Student: The target is the single-stranded DNA binding replication protein from Caudoviricetes, and the binder is a 78-residue minibinder.
Target sequence: MNKAILVGWITDIREVGSYGVMVKLKTCEKGFTTQKGYKIADRIDYHVCLAKGTITRYILDNFNVGNLVELTGKIYNKLEETKHGDKVQLTNIHIQTINLYSLNNISPVSKSNGDTKSVENPDSFFE
Starting binder sequence: NMKNQKLESLEVESIEKKEDGKWYVEFTATFFDEDDLIFLTVFGHLEEKIDDDDSKEDLMLRLLNRAEDDVEDVLGRR
Every effect discussed here comes from how a structure prediction model scores the interface; the structures are computed too, and nothing is measured. The starting design is the first incumbent. Trial 1 makes three swaps in the binder: tyrosine in place of Glu8 on strand 1, tyrosine in place of Phe43 on strand 3, and glutamate in place of Arg66 on the helix. What happens?

Tutor: Together they are predicted to be damaging, so the incumbent stays. Before the swaps, the binder's Arg66 lies against the target's His84 and forms a salt bridge with its Asp86. Glu66 instead puts a negative charge near that aspartate, which probably contributes to the loss. Tyr43 keeps the backbone pairing with the target's Lys87 but loses the side-chain contact, while Tyr8 only grazes the target's Val16. Salt bridges from the binder's Glu34 and Asp69 disappear as well. With three swaps at once, none can be blamed alone.

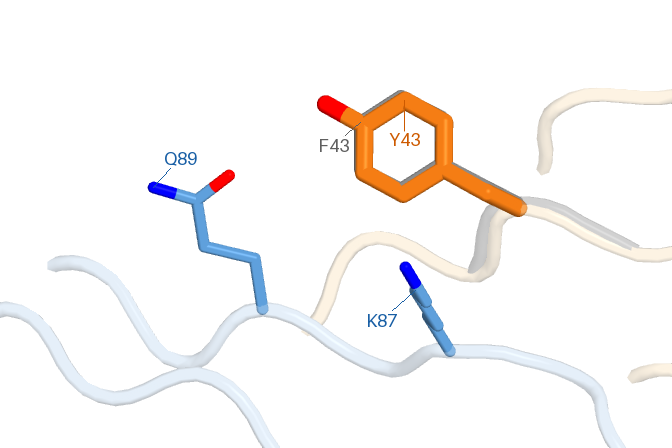
Tyrosine in place of the binder's Phe43, with the old side chain in gray, the new one in orange and the target's Lys87 and Gln89 in blue. Dashes in these pictures mark polar contacts in a single prediction; only those that persist from model to model count as bonds in the text.

Student: Trial 2 puts tyrosine in place of Glu34, in a loop, and phenylalanine in place of Leu37, at the start of strand 3. How does the pair fare?

Tutor: It is predicted to be tolerated, with no real change, and the incumbent stays. Glu34 gives up its salt bridge with the target's Arg14, and Tyr34 rests on the target's Val16 instead. Phe37 still covers the target's Val16 and Leu50, loses Met22, and gains a hydrogen bond from its own backbone to Asn92. The new contacts may roughly offset the lost ones.

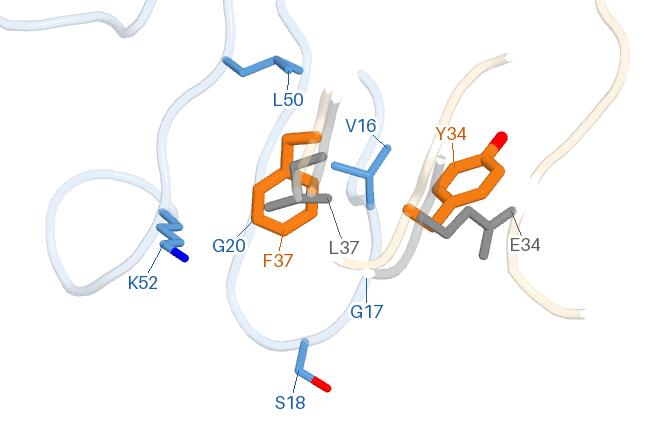
Phenylalanine in place of the binder's Leu37 and tyrosine in place of Glu34, near the target's Val16 and Leu50.

Student: Trial 3 combines methionine in place of Phe39 on strand 3, aspartate in place of Lys49 in a loop, and glutamate in place of Asp73 on the helix. Does the set change anything?

Tutor: Yes, there is a predicted gain, and all three swaps carry forward into a new incumbent. The contacts don't say why. Met39 does what Phe39 did, covering the target's Val48 and pairing backbone to backbone with Thr91. Glu73 keeps Asp73's contacts with the target's Thr82 and Lys83, including a side-chain hydrogen bond to the lysine's backbone. Residue 49 has no steady contact either way. The credit belongs to the set.

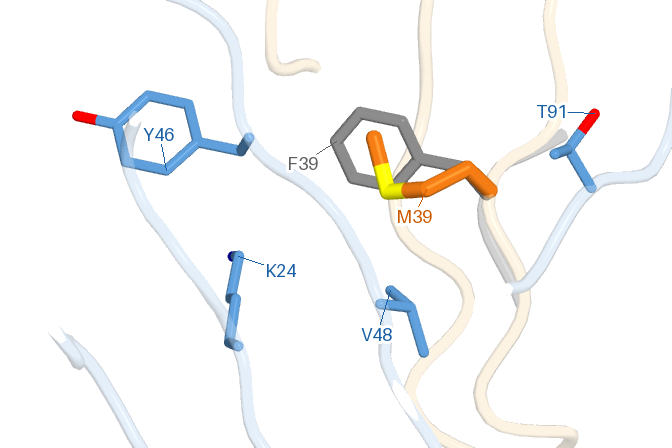
Methionine in place of the binder's Phe39, near the target's Tyr46, Val48 and Thr91.

Student: Trial 4 is a single swap, valine in place of Ile38 on strand 3. What does it do?

Tutor: It is predicted to be advantageous, and Val38 joins the incumbent. Ile38 sits against the target's Leu90 and Thr91. Val38 makes only light contact with those two and with Val48 and Asn92, so the gain isn't a matter of more contact. The smaller side chain may simply fit this spot more easily. Elsewhere, the binder's Glu8 now touches the target's Tyr46.

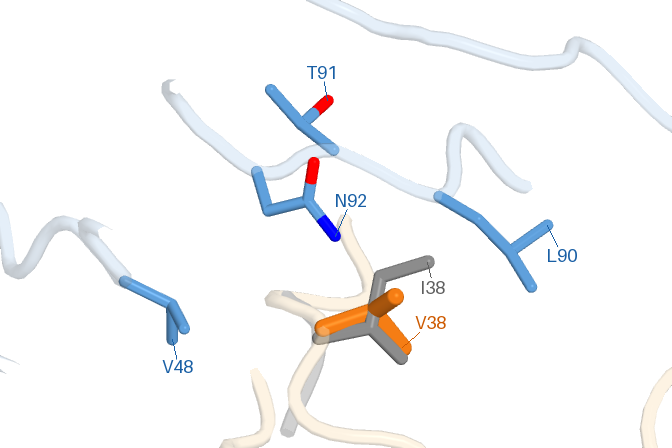
Valine in place of the binder's Ile38, near the target's Val48, Leu90, Thr91 and Asn92.

Student: Trial 5 stays on strand 3, with glycine in place of Met39 and arginine in place of Leu40. What is the result?

Tutor: A large predicted loss, so the incumbent stands. Met39 had covered the target's Tyr46 and Val48 and paired with Thr91 through the backbone; Gly39 loses the pairing and keeps only faint contact. Arg40 still reaches the target's Val88 but no longer Leu90. The likely reason is that the pair removes nonpolar bulk and adds charge at a greasy surface, though the two effects can't be separated.

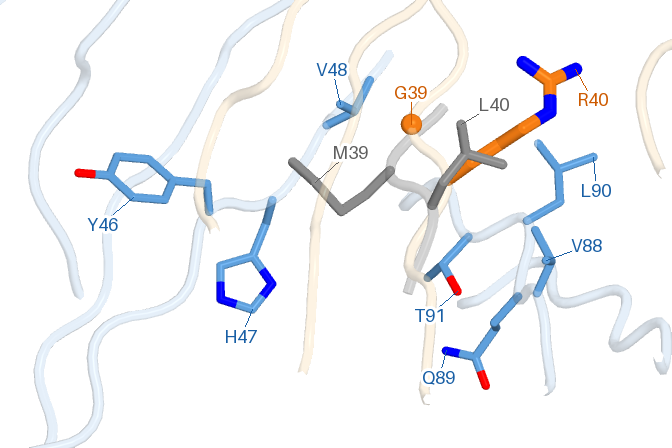
Glycine in place of the binder's Met39 and arginine in place of Leu40, near the target's Tyr46, Val48, Val88 and Leu90.

Student: Trial 6 puts asparagine in place of Thr41 on strand 3 and proline in place of Glu73 on the helix. How do they do?

Tutor: The pair is predicted to be severely damaging, and the incumbent is kept. Asn41 preserves the backbone pairing with the target's Gln89. Pro73 has no steady contact, where Glu73 had touched the target's Thr82 and Lys83. Arg77, further along the helix, also loses its hydrogen bond to the backbone of the target's Glu81. Proline fits poorly inside a helix, so it is the likelier culprit, but this trial doesn't isolate it.

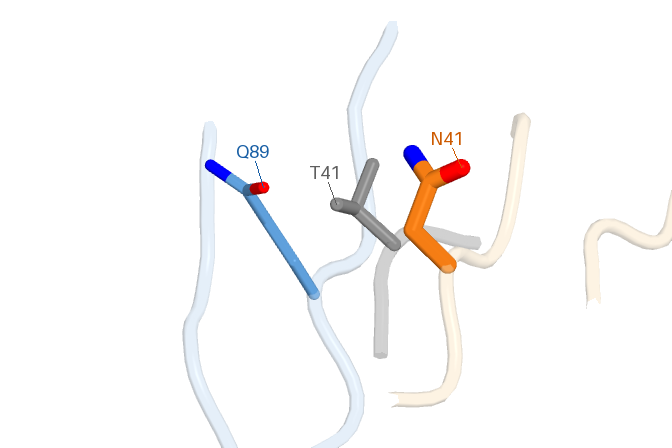
Asparagine in place of the binder's Thr41, near the target's Gln89.

Student: Trial 7 puts serine in place of Asn1, at the binder's loose beginning. Does it matter?

Tutor: It is predicted to be neutral, and the incumbent stays. Neither side chain has a steady contact with the target, so little change is expected from trading one small polar residue for another.

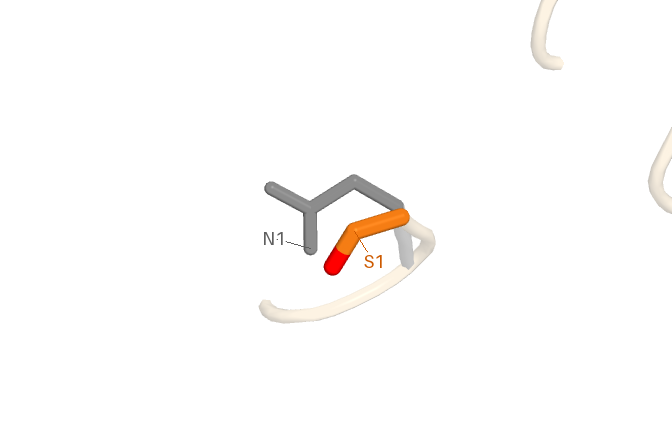
Serine in place of the binder's Asn1, with no target residue close enough to be drawn.

Student: Trial 8 has aspartate in place of Glu11 on strand 1 and asparagine in place of Arg77 on the helix. What follows?

Tutor: The predictions show essentially no change, so the incumbent remains. Residue 11 has no steady contact before or after. Arg77 has a salt bridge with the target's Glu80 and a hydrogen bond to the backbone of Glu81, and Asn77 loses both. The shorter, uncharged side chain apparently costs little here, which suggests that those contacts aren't essential in this model.

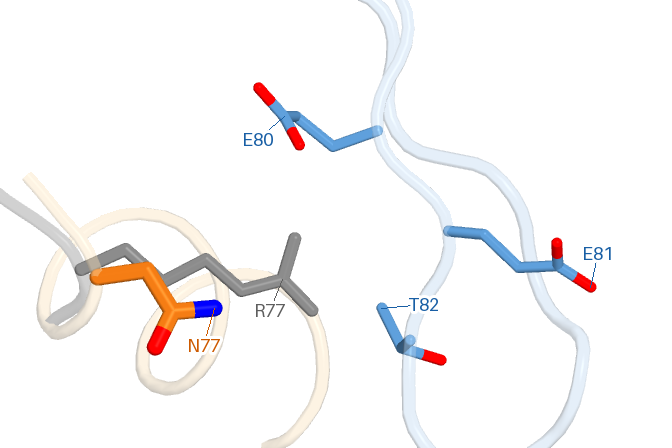
Asparagine in place of the binder's Arg77, near the target's Glu80, Glu81 and Thr82.

Student: Trial 9 returns to strand 3, with phenylalanine in place of Val38 and glutamine in place of Leu40. What is predicted?

Tutor: A loss, and the incumbent holds. Phe38 actually makes firmer contact with the target's Leu90, Thr91 and Asn92 than Val38 does. Gln40 keeps Leu90 but gives up Val88. A polar side chain facing nonpolar residues may be part of the problem, and so may the bulk at 38; the trial can't say which.

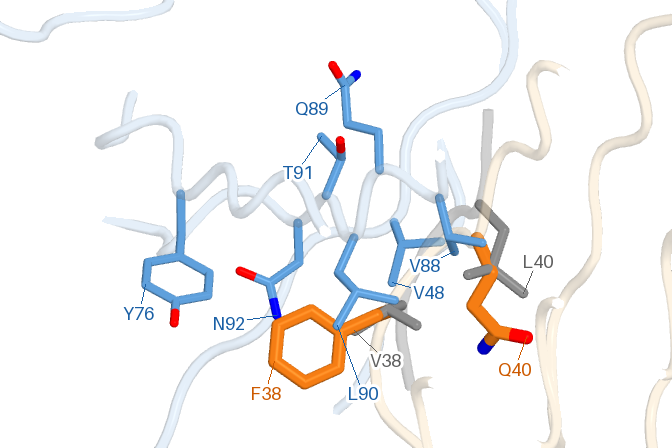
Phenylalanine in place of the binder's Val38 and glutamine in place of Leu40, near the target's Val88, Leu90, Thr91 and Asn92.

Student: Trial 10 puts isoleucine in place of Val74, on the helix. Does the extra size count?

Tutor: Not noticeably: the swap is predicted to be tolerated, and the incumbent stays. Val74 touches the target's Glu80 and Val88. Ile74 keeps both and adds Thr82, as a slightly larger nonpolar side chain might, but the extra contact brings no predicted gain.

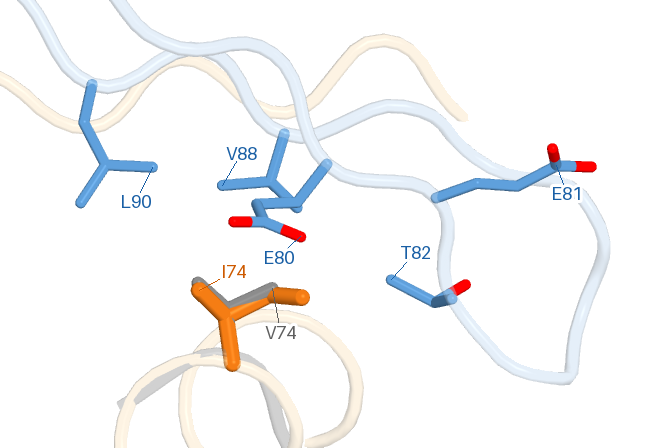
Isoleucine in place of the binder's Val74, near the target's Glu80, Thr82 and Val88.

Student: Trial 11 puts isoleucine in place of Leu37 on strand 3. How does it compare?

Tutor: This one is predicted to be damaging, so Leu37 stays in the incumbent. The contacts at the site don't explain it: Ile37 keeps the target's Val16 and Leu50, adds Met22, and retains the hydrogen bond from its backbone to Asn92. The one listed loss is elsewhere, where the binder's Glu8 no longer touches the target's Tyr46.

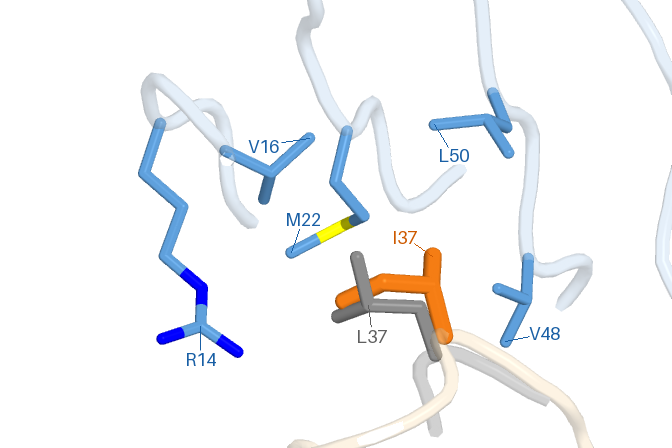
Isoleucine in place of the binder's Leu37, near the target's Val16, Met22 and Leu50.

Student: Trial 12 puts isoleucine in place of Met39 and valine in place of Leu40, neighbors on strand 3. What do they do together?

Tutor: They bring a predicted gain, and both enter the new incumbent. Ile39 keeps every contact of Met39: the target's Tyr46 and Val48, plus the backbone pairing with Thr91. Val40 holds on to the target's Leu90 but loses Val88. The contacts therefore don't account for the gain, though both positions do remain nonpolar.

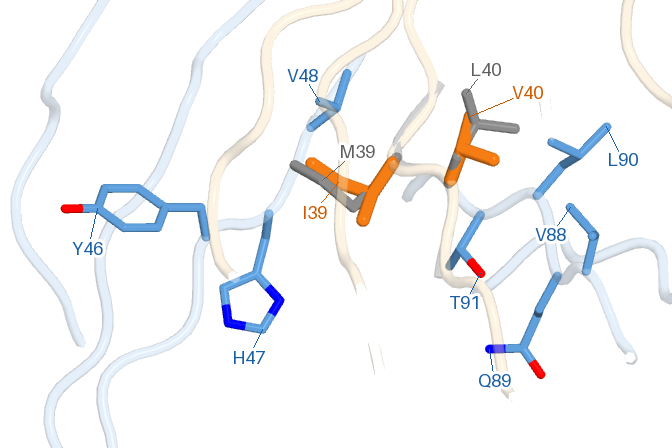
Isoleucine in place of the binder's Met39 and valine in place of Leu40, near the target's Tyr46, Val48, Val88 and Leu90.

Student: Trial 13 puts proline in place of Thr41 and aspartate in place of Val42, in the middle of strand 3. What happens?

Tutor: A large predicted loss, and the incumbent is unchanged. The model no longer places the binder with any confidence, so there are no new contacts to read. Before, Thr41 pairs backbone to backbone with the target's Gln89, and Val42 lightly touches Lys87 and Val88. Proline is a poor partner for backbone pairing, which may be the main fault, but Asp42 arrives with it.

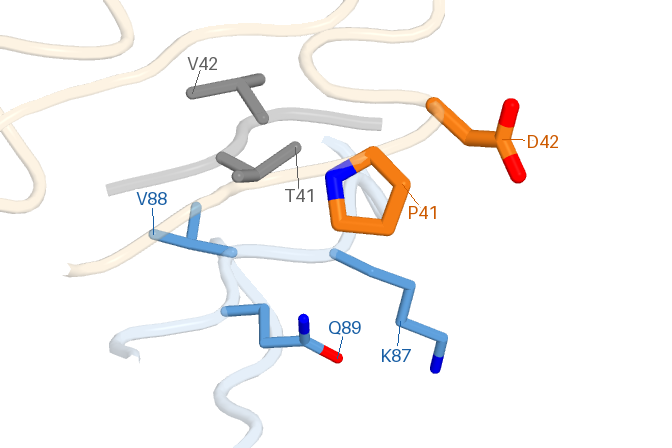
Proline in place of the binder's Thr41 and aspartate in place of Val42, near the target's Lys87, Val88 and Gln89.

Student: Trial 14 has glycine in place of Val74 and leucine in place of Arg77, both on the helix. What is the verdict?

Tutor: The pair is predicted to be damaging, and the incumbent stays. Gly74 leaves only faint contact with the target's Glu80, Val88 and Leu90, and Leu77 has none of Arg77's contacts. Since Asn77 also lacks them and is tolerated in its own pair, the missing nonpolar side chain at 74 is a plausible cause, though not an isolated one.

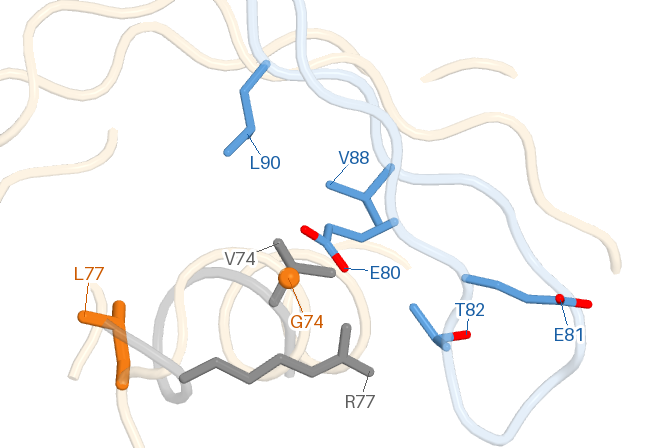
Glycine in place of the binder's Val74 and leucine in place of Arg77, near the target's Glu80, Glu81 and Val88.

Student: Trial 15 puts alanine in place of both Glu34, in the loop, and Glu73, on the helix. Can the binder spare them?

Tutor: By prediction, yes: the pair is tolerated, and the incumbent stays as it is. Ala34 loses the salt bridge with the target's Arg14, and Ala73 loses its contacts with Thr82 and Lys83. Modest new contacts appear elsewhere, from the binder's Phe32 to the target's Met22 and from Leu75 to Leu90, and may compensate.

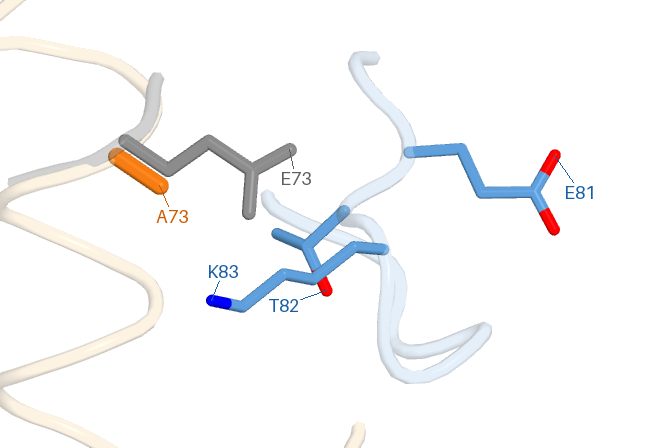
Alanine in place of the binder's Glu73, near the target's Glu81, Thr82 and Lys83.

Student: Trial 16 puts lysine in place of Gly44 on strand 3, close to the target's Asp86. What does the model make of it?

Tutor: It is predicted to be highly damaging, and the incumbent keeps Gly44. The binder loses its confident placement. Gly44 touches Asp86 only lightly, and lysine's opposite charge might look helpful there. Its size is the likelier problem, in a spot that glycine fills with almost nothing.

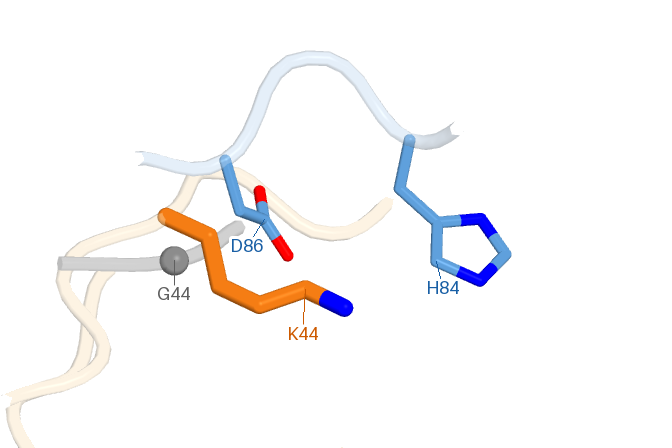
Lysine in place of the binder's Gly44, near the target's His84 and Asp86.

Student: Trial 17 puts isoleucine in place of Val74 again, now beside Ile39 and Val40. Does the new background alter the answer?

Tutor: No, it is again predicted to be neutral, and the incumbent stays. Ile74 once more adds the target's Thr82 to Glu80 and Val88, without a visible benefit. Valine and isoleucine seem interchangeable here.

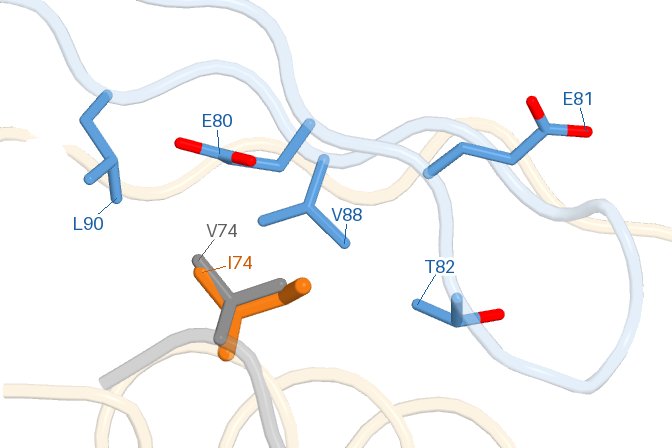
Isoleucine in place of the binder's Val74, near the target's Glu80, Thr82 and Val88.

Student: Which design is the overall best, then?

Tutor: The incumbent from trial 12, predicted to be far better than the start. It carries Val38, Ile39, Val40, Asp49 and Glu73.
Final binder sequence: NMKNQKLESLEVESIEKKEDGKWYVEFTATFFDEDDLVIVTVFGHLEEDIDDDDSKEDLMLRLLNRAEDDVEEVLGRR

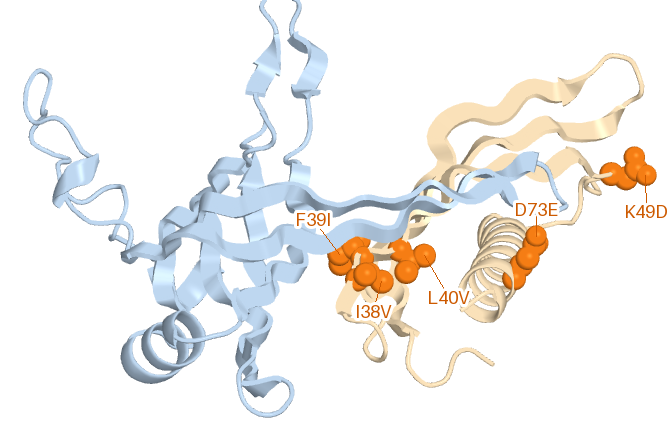
The whole final complex, with the target in pale blue, the binder in pale orange and the side chains that differ from the start as orange spheres.

Student: What does this target want from a binder?

Tutor: The predictions favor a nonpolar strand 3 lying along the target's Val48 and Leu90. Leucine suits position 37: isoleucine alone is a loss, while phenylalanine is tolerated in a pair. Valine suits 38, and medium-sized nonpolar side chains suit 39 and 40. Glycine, arginine or glutamine there appears only in losing pairs.

Keep the strand's backbone pairing with the target's Thr91, Gln89 and Lys87, and avoid proline at 41, which comes with a large loss, although alongside Asp42. Keep glycine at 44, where lysine alone is severely damaging.

On the helix, position 74 wants valine or isoleucine, and glycine is suspect. Arg66 suits the target's Asp86, and glutamate there belongs to a losing set. Proline at 73 is best avoided, though its trial also changes Thr41. The charged contacts of Glu34, Glu73 and Arg77 look more negotiable, since pairs that remove them are tolerated. His45, Asp69 and Asp70 also contact the target, but no trial swaps them, so their importance remains open.